The site on this AMED_5909 family protein from Pseudonocardiaceae posed a problem of mixed chemistry. Its mostly helical surface set methionine, leucine and aromatic side chains among arginines, glutamates and histidines, so a nanobody had to cover greasy patches without stranding the charges beside them. All structures and effects on binding described here were predicted from modelled interfaces, not measured.

Target sequence: MDERRPAAVWQDVQACQTLMQVHEALARLRPPKGADAARWVTYRRRSAAAYEQIADIDRGHHHEALYWAQRERTQANEIARHGVPKPGGSGAGQS

Starting nanobody: DVQLVESGGGLVQPGGSLRLSCAASESISGIAMMAWYRQGPGEQRELVAVIADTGFTNYADSVKGRFTISRDNAKNMVYLLMSNLRPEDTAVYYCNRDMSGPWGQGTQVTVSS

In silico complex, binder last:
């Protein structure tokens, strides 16, 4: 398996200059299928922080970035309260 | 999981246009982000365009001004209109939700004279 995954992948998010770069970097950092709630909460909260940071760097997309920051924060709080939603059953089940 | 099926690819000459379609098996109105990715021969998959449920769109620099993403929540469809195609746009194109999940089979776009 890939034992060479760079330790600085979150550092790549901090270096982003555009919202699209943040989107792409966060996609690469997404936890694997089946990761536990703590790992997902950490990912979502770090993602929210990344979107907040880029909002002041990529100012042409300021409001878009803040929308995503709030959405990531909301999802982190949902997972922290209710656990990771089941595949295919995300609607009513996560409340 | 929502199933996403890509279509509309084909062989096209440089400067040509194609419209890719992504059919969702369930309602997409509750999905915050729909996206198109592509993967060229020997390359890593790259993000091409995103569209939020709010209507926000964003594009990779390589396609800005040439590609347009749209979504039709009533039909559960996401589209990628590609104009002024170049050989470097040759790739398998994938639709995806929330920049995650399982990948479909994709649809091949080949730009060649």
């Amino acid at each position: 398996m890939d034992e060479r995954r760079p330790a600085a992948v979150w550092q790549d998010v901090q270096a982003c200059q555009t919202l699209m770069q943040v989107h792409e970097a966060l996609a690469r950092l997404r936890p694997p299928k089946g990761a536990d709630a703590a790992r997902w909460v950490t990912y979502r909260r770090r993602s929210a922080a990344a979107y907040e940071q880029i909002a002041d760097i990529d100012r042409g997309h300021h409001h878009e970035a803040l929308y995503w920051a709030q959405r990531e924060r909301t999802q982190a709080n949902e997972i922290a309260r209710h656990g990771v939603p089941k595949p295919g059953g995300s609607g009513a089940g996560q409340s | 999981d929502v199933q996403l099926v890509e279509s509309g690819g084909g062989l096209v000459q440089p400067g040509g246009s194609l419209r890719l379609s992504c059919a969702a098996s369930e309602s997409i109105s509750g999905i915050a982000m729909m996206a198109w990715y592509r993967q060229g021969p020997g390359e890593q998959r790259e993000l091409v365009a995103v569209i939020a449920d709010t209507g926000f769109t964003n594009y990779a620099d390589s396609v800005k001004g040439r590609f347009t993403i749209s979504r039709d929540n009533a039909k559960n469809m996401v589209y990628l209109l590609m104009s002024n195609l170049r050989p470097e746009d040759t790739a398998v194109y994938y639709c995806n939700r929330d920049m995650s999940g399982p990948w479909g089979q994709g649809t091949q776009v080949t730009v060649s004279s």

Residues are numbered sequentially along each chain, not by an antibody scheme. Every change was made in the binder, starting from the best design so far, the incumbent.

## Trial 1: F56→I

In CDR2, F56 lay against the target's E64 and Y67. The change to isoleucine ranked worse than the starting design. I56 kept Y67, which binder A52 now also touched, but lost E64. A flat ring probably spanned these neighbouring helical turns better than a short, branched side chain.

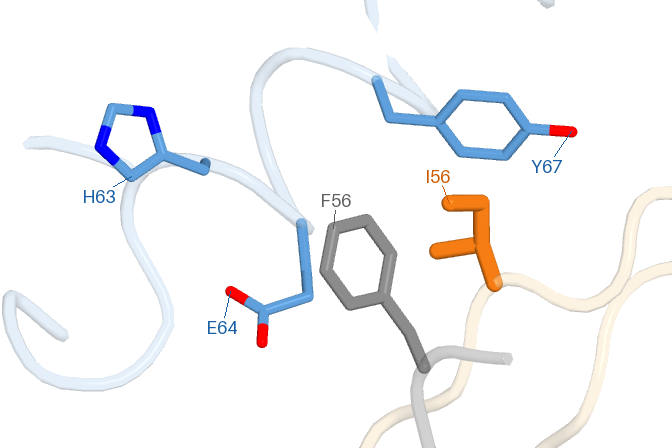
F56→I near target H63, E64 and Y67, with the old side chain gray, the new one orange and target residues blue. Dashes in these pictures mark polar contacts in a single prediction; the discussion ignores those that don't recur across predictions.

## Trial 2: A52→W

The methyl group of A52, also in CDR2, rested on target W68. Tryptophan here was predicted to be severely damaging, and no reliable pose emerged. There was probably too little room for a second indole against the target's own.

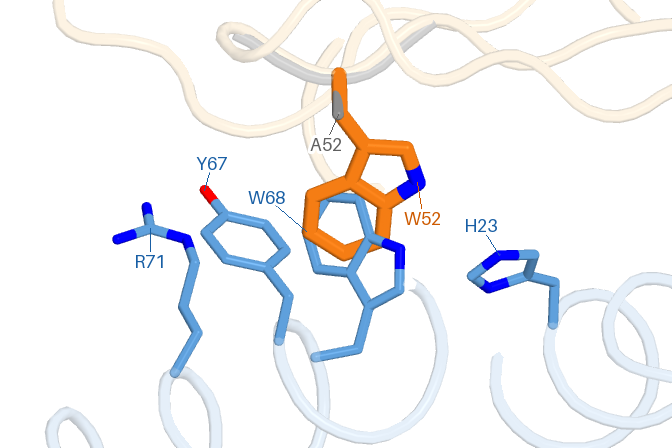
A52→W, overlaid on the earlier pose, with target H23, Y67, W68 and R71.

## Trial 3: N58→Y

N58 of CDR2 contacted the target's M20 and H61. The tyrosine variant ranked far worse and could not be placed with confidence. A large, rigid ring may not have fitted the space that the amide occupied.

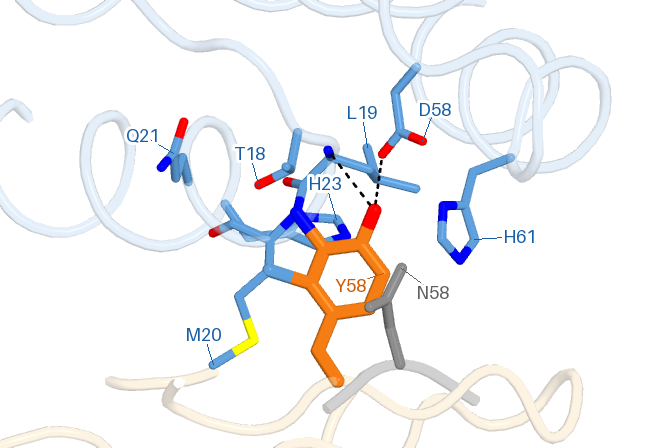
N58→Y with target L19, M20, H23, D58 and H61.

## Trial 4: D98→W

D98 in CDR3 only grazed target R30. Replacing it with tryptophan was expected to reduce affinity sharply, and left the binding mode uncertain. So faint a contact does not explain the loss, though added bulk or the missing charge may have disturbed the loop.

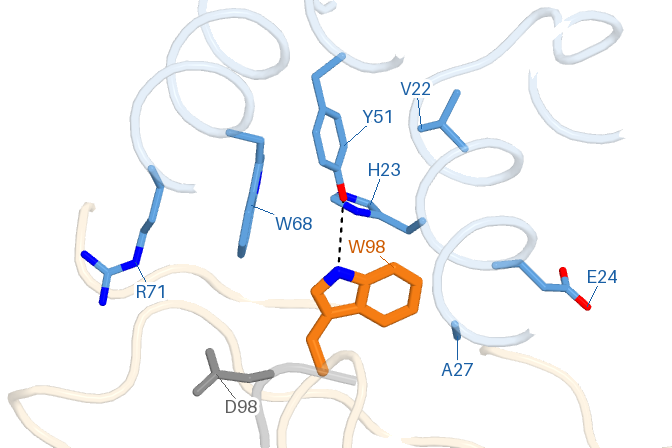
D98→W with target H23, E24, A27, W68 and R71.

## Trial 5: T57→I

T57 in CDR2 made only glancing contact with target E64. Isoleucine was predicted to be tolerated, with no real gain, so the incumbent stayed. I57 remained just as peripheral, and the loss of framework L47's contact with target H23 apparently mattered little.

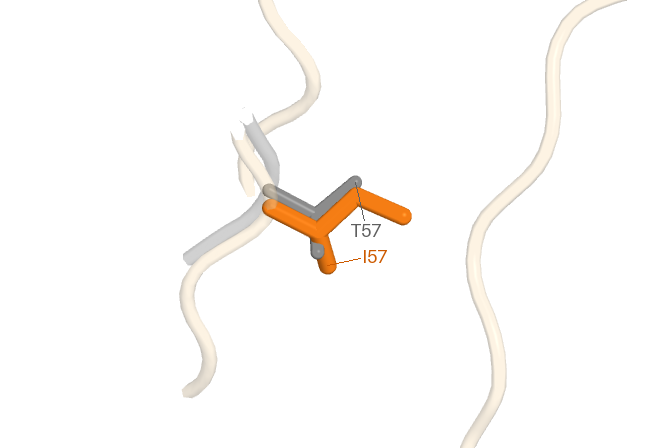
T57→I, with no target residue close enough to be drawn.

## Trial 6: N58→F

Phenylalanine took the place of the asparagine lying against target M20 and H61. This design ranked far below the incumbent and had no credible pose. Since phenylalanine fared like tyrosine, the likely trouble was the ring itself and not the hydroxyl.

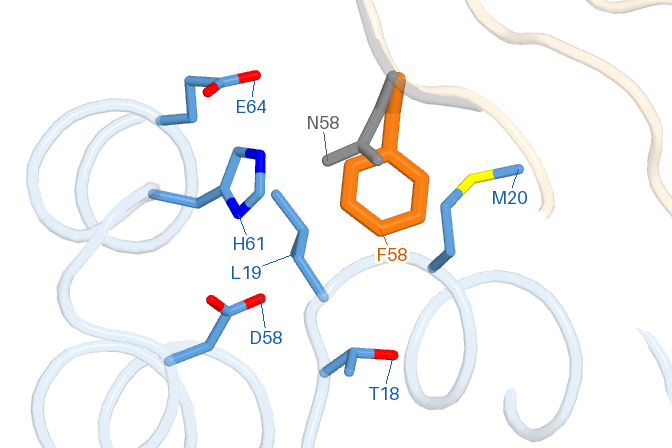
N58→F, overlaid on the earlier pose, with target L19, M20, H61 and E64.

## Trial 7: A32→E and S100→L

A32 in CDR1 touched the target's W68 and R71, while S100 in CDR3 lay against its R30. Together the changes were predicted to be advantageous, and the variant became the incumbent.

The pose shifted. E32 formed salt bridges with target R30 and R44, although it also approached the like-charged E72, and L100 stayed against R30. Binder T54 replaced D53 as the hydrogen-bond partner of target Y67, while binder N58 gained contact with L19 and a hydrogen bond to H23. Pairing an acid with the arginines was a plausible source of the gain, but neither change was tested alone.

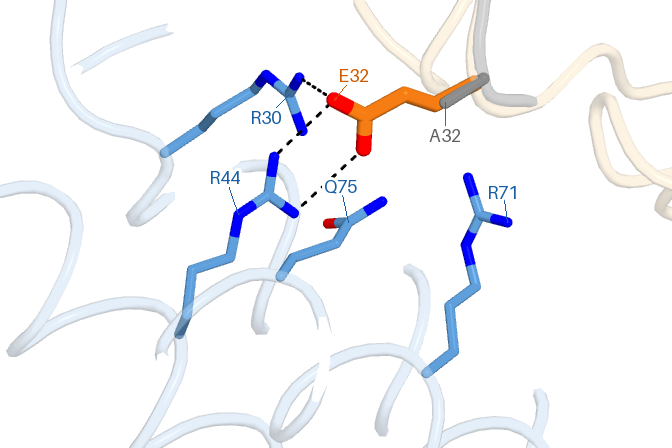
A32→E, with the old binder overlaid on the new pose, near target R30, R44, R71 and Q75.

## Trial 8: E32→A and T54→L

These changes removed the glutamate paired with target R30 and R44, and the CDR2 hydroxyl bonded to target Y67. They were expected to reduce affinity greatly. A32 returned to W68 and R71, L54 merely leaned on Y67, and binder N58 traded its hydrogen bonds with H23 and W68 for one with H61. Much of the starting arrangement had returned despite L100, suggesting that polar contacts at 32, 54 or both held the newer one.

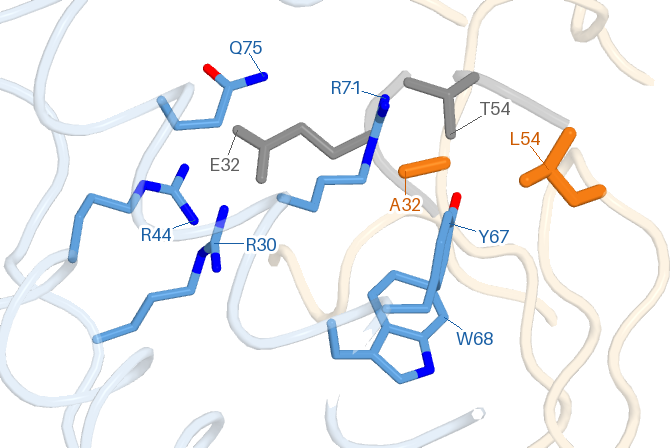
E32→A and T54→L with target R30, R44, Y67, W68 and R71.

## Trial 9: V50→T and T54→Y

In CDR2, V50 sat against target M20 and T54 hydrogen-bonded to target Y67. The pair ranked far worse, with no dependable pose. Threonine may have put a hydroxyl on a greasy contact, or tyrosine may have been too long to preserve the bond to Y67.

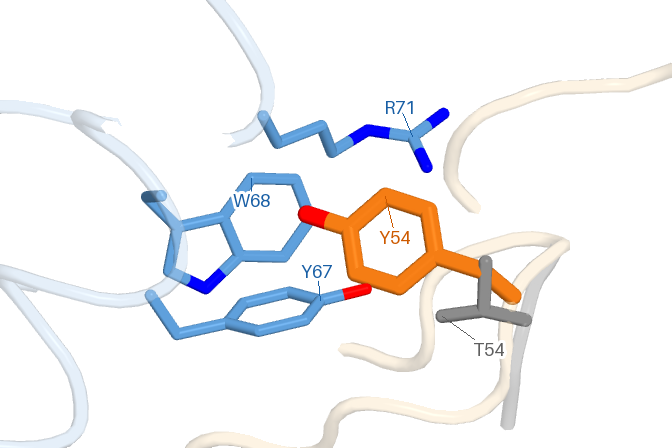
T54→Y, overlaid on the earlier pose, with target Y67, W68 and R71.

## Trial 10: N58→D

In the incumbent, N58 touched the target's L19 and E64 and hydrogen-bonded to its H23 and W68. Aspartate ranked about level and was not kept. It preserved these contacts and added M20, while binder K64 bonded to the backbone of target G60. Similar in shape to asparagine, it could presumably accept hydrogen bonds from the same ring NH groups.

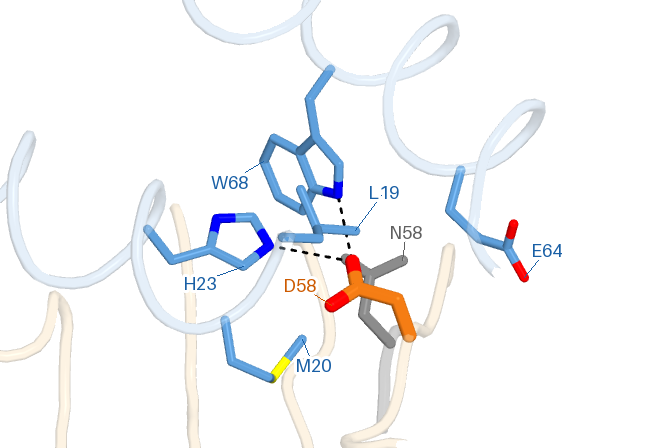
N58→D with target L19, M20, H23, E64 and W68.

## Trial 11: T54→N and L100→R

T54 was bonded to target Y67, and L100 rested on target R30. The double change was predicted to be tolerated, leaving the incumbent in place. N54 maintained the hydrogen bond, and R100 lay along R30 despite their shared charge, while binder E32 was no longer close to E72. Unless opposing effects cancelled, 54 accepted another small polar group and 100 did not require leucine.

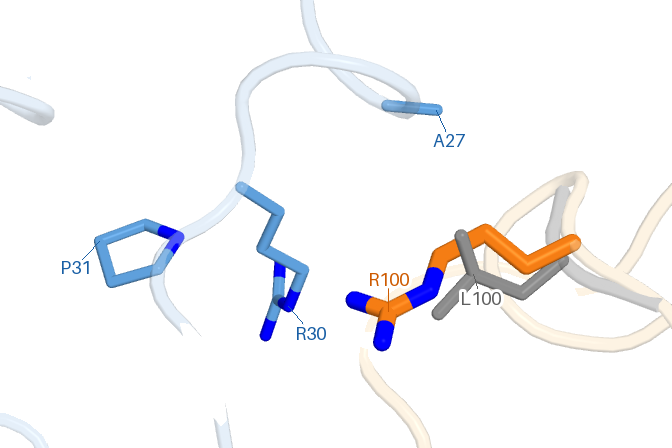
L100→R with target A27, R30 and P31.

## Trial 12: V50→T and F56→Y

V50 contacted target M20, and F56 now covered target E64, Y67 and W68. Adding a hydroxyl at each position was predicted to be highly damaging, and no convincing pose was found. V50→T had now appeared in two poor variants, which cast suspicion on it without clearing either partner change.

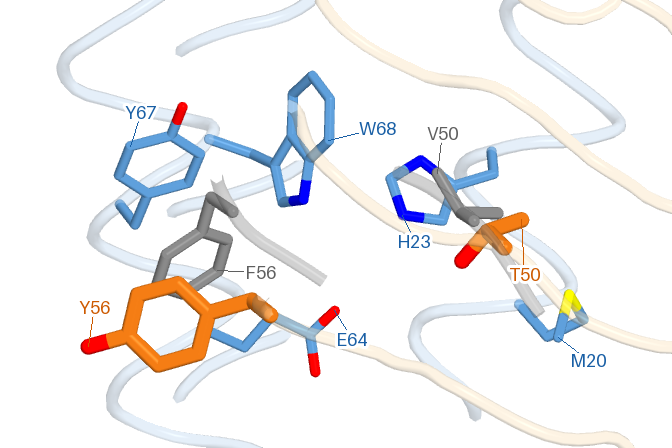
V50→T and F56→Y with target M20, H23, E64, Y67 and W68.

## Trial 13: E32→D and D53→Y

E32 paired with the target's R30 and R44, and D53 in CDR2 with its R71. The variant ranked far worse. In a shifted pose, D32 bound R71 and Y67 instead, and Y53 found no lasting partner. Binder T54 lost its hydrogen bond to Y67, and N58 lost those to H23 and W68. The shorter acid may have fallen short of R30 and R44, or been drawn to the arginine that D53 had vacated.

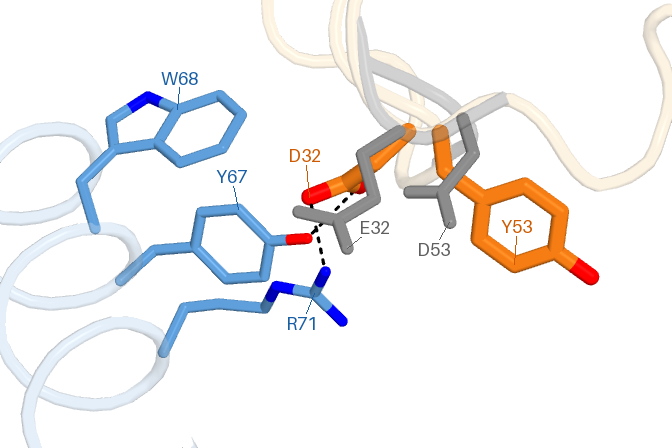
E32→D and D53→Y, with the old binder overlaid on the new pose, near target Y67, W68 and R71.

## Trial 14: M99→L

M99 in CDR3 lay over the target's H23 and A27. Leucine was expected to enhance affinity, and this design became the incumbent. L99 kept those contacts and reached E24, which also gained a hydrogen bond from framework Y37, while binder V50 left M20. The more compact, branched side chain probably seated better against this helix.

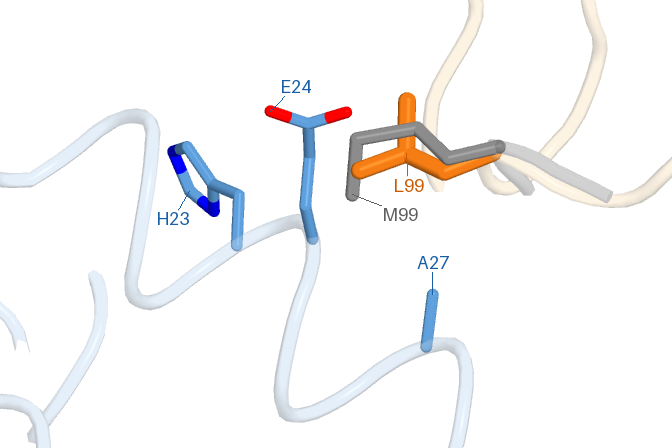
M99→L with target H23, E24 and A27.

## Trial 15: T57→D and N58→Q

T57 still only brushed target E64, whereas N58 touched L19 and E64 and bonded to H23 and W68. The changes left the ranking essentially unaltered and were not carried forward. D57 stayed marginal, and Q58 retained the hydrogen bonds while also packing against W68. A longer side chain thus seemed acceptable at 58 if it was flexible and polar.

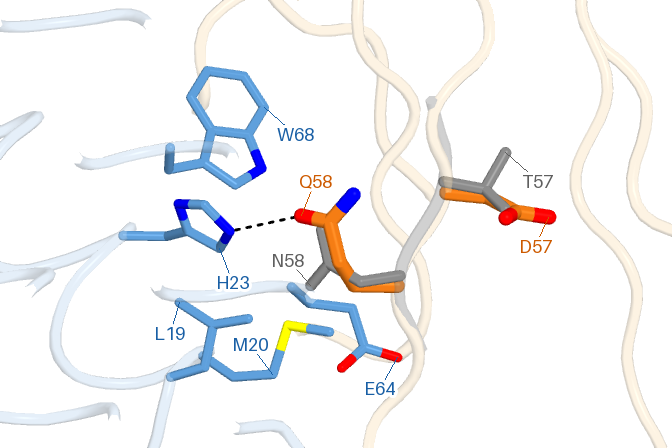
T57→D and N58→Q with target L19, M20, H23, E64 and W68.

## Trial 16: V50→D and T57→F

V50 now rested on target H23, with T57 at the fringe near target E64. A large drop in affinity was predicted for this pair, which gave no trustworthy pose. Because 57 had accepted both isoleucine and aspartate, burying a charge at 50 was the likelier cause, though the phenylalanine could not be excluded.

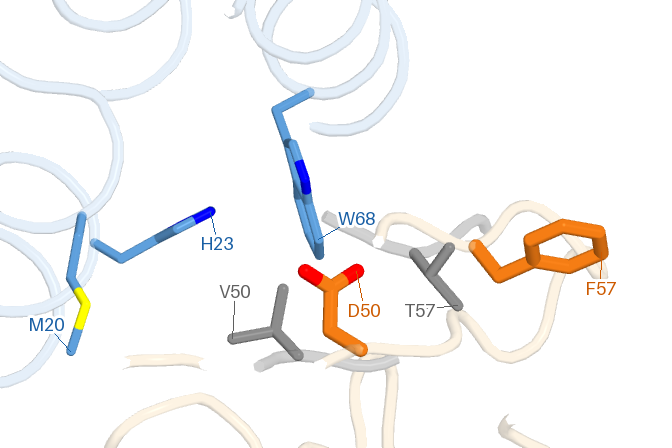
V50→D and T57→F with target M20, H23 and W68.

## Trial 17: N58→L

This change swapped the amide bonded to target H23 and W68 for a hydrocarbon of similar size. It ranked far worse. L58 touched L19, M20, H61 and E64 but made no hydrogen bonds. Binder M33 also lost H23, and F56 lost W68. Size alone therefore seemed unable to explain this position's preferences, and polarity probably mattered too.

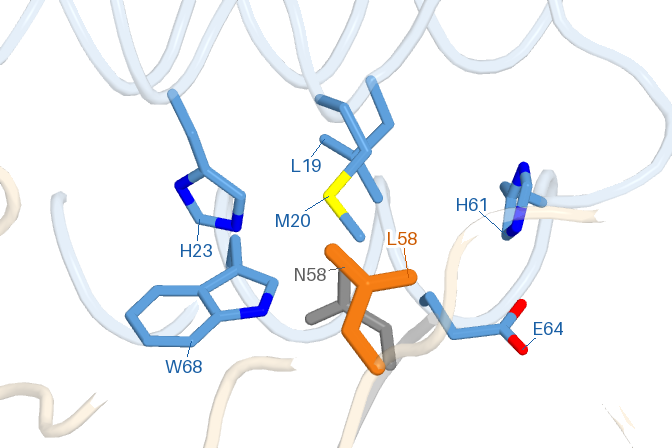
N58→L with target L19, M20, H23, H61, E64 and W68.

## Trial 18: G30→S and N58→D

G30 in CDR1 had no persistent target contact, while N58 held its hydrogen bonds to target H23 and W68. The combination was predicted to be advantageous and replaced the incumbent. S30 stayed clear of the target, and D58 kept the bonds and added M20, as in trial 10. Aspartate alone had been neutral then, before M99→L, so the contacts do not explain the gain. Serine may have steadied CDR1, or aspartate may have suited the newer background.

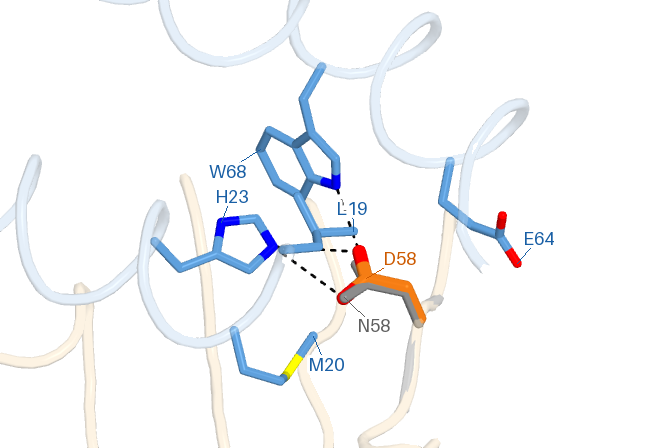
N58→D with target L19, M20, H23, E64 and W68.

## Trial 19: D53→W and L99→N

D53 formed a salt bridge with target R71, and L99 covered target H23, E24 and A27. The changes were predicted to be very damaging, and the pose became uncertain. Losing the charge pair, adding bulk or making a nonpolar contact polar could each have been responsible.

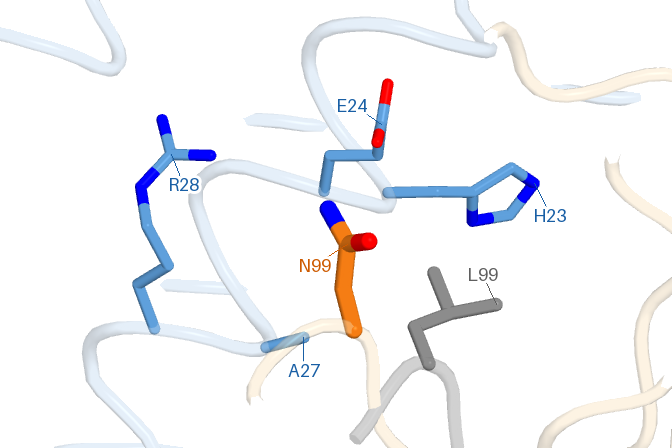
L99→N, overlaid on the earlier pose, with target H23, E24, A27 and R28.

## What the target wants

The best design came from trial 18 and carried G30→S, A32→E, N58→D, M99→L and S100→L. It ranked far better than the start, with a confidently predicted interface.

Final nanobody: DVQLVESGGGLVQPGGSLRLSCAASESISSIEMMAWYRQGPGEQRELVAVIADTGFTDYADSVKGRFTISRDNAKNMVYLLMSNLRPEDTAVYYCNRDLLGPWGQGTQVTVSS

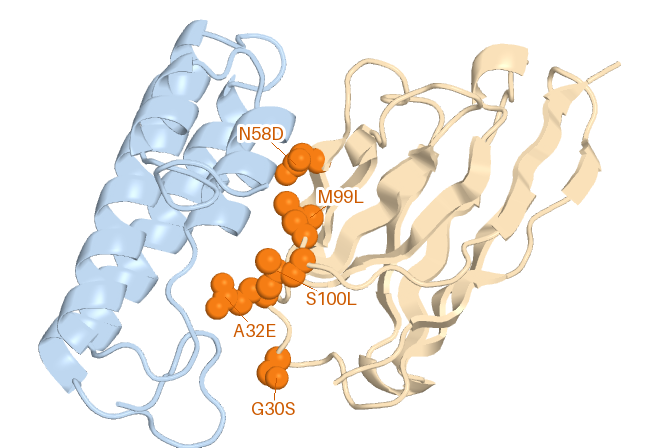
The final complex, with the target pale blue, the binder pale orange and side chains that differ from the start as orange spheres.

The predictions favored acids facing the target's arginines: binder E32, which finally paired with R30, R44 and R71, and binder D53 against R71. At binder position 58 they favored aspartate, asparagine or glutamine, able to hydrogen-bond to target H23 and W68. At 54 they favored a small polar partner for Y67.

Around these polar contacts, the preferred packing was nonpolar and closely sized, with binder L99 on target H23, E24 and A27, F56 across E64 and Y67, A52 on W68 and V50 on H23. Binder M33 and framework Y37, L47 and K64 also contributed contacts but were never varied. Positions 57 and 100 appeared more permissive.

The predictions argued most directly against aromatics or leucine at 58, tryptophan at 52 or 98, and isoleucine at 56. On evidence from paired changes only, they also disfavored polar residues at 50 or 99, bulky ones at 53 or 54, and shortening or removing the acid at 32.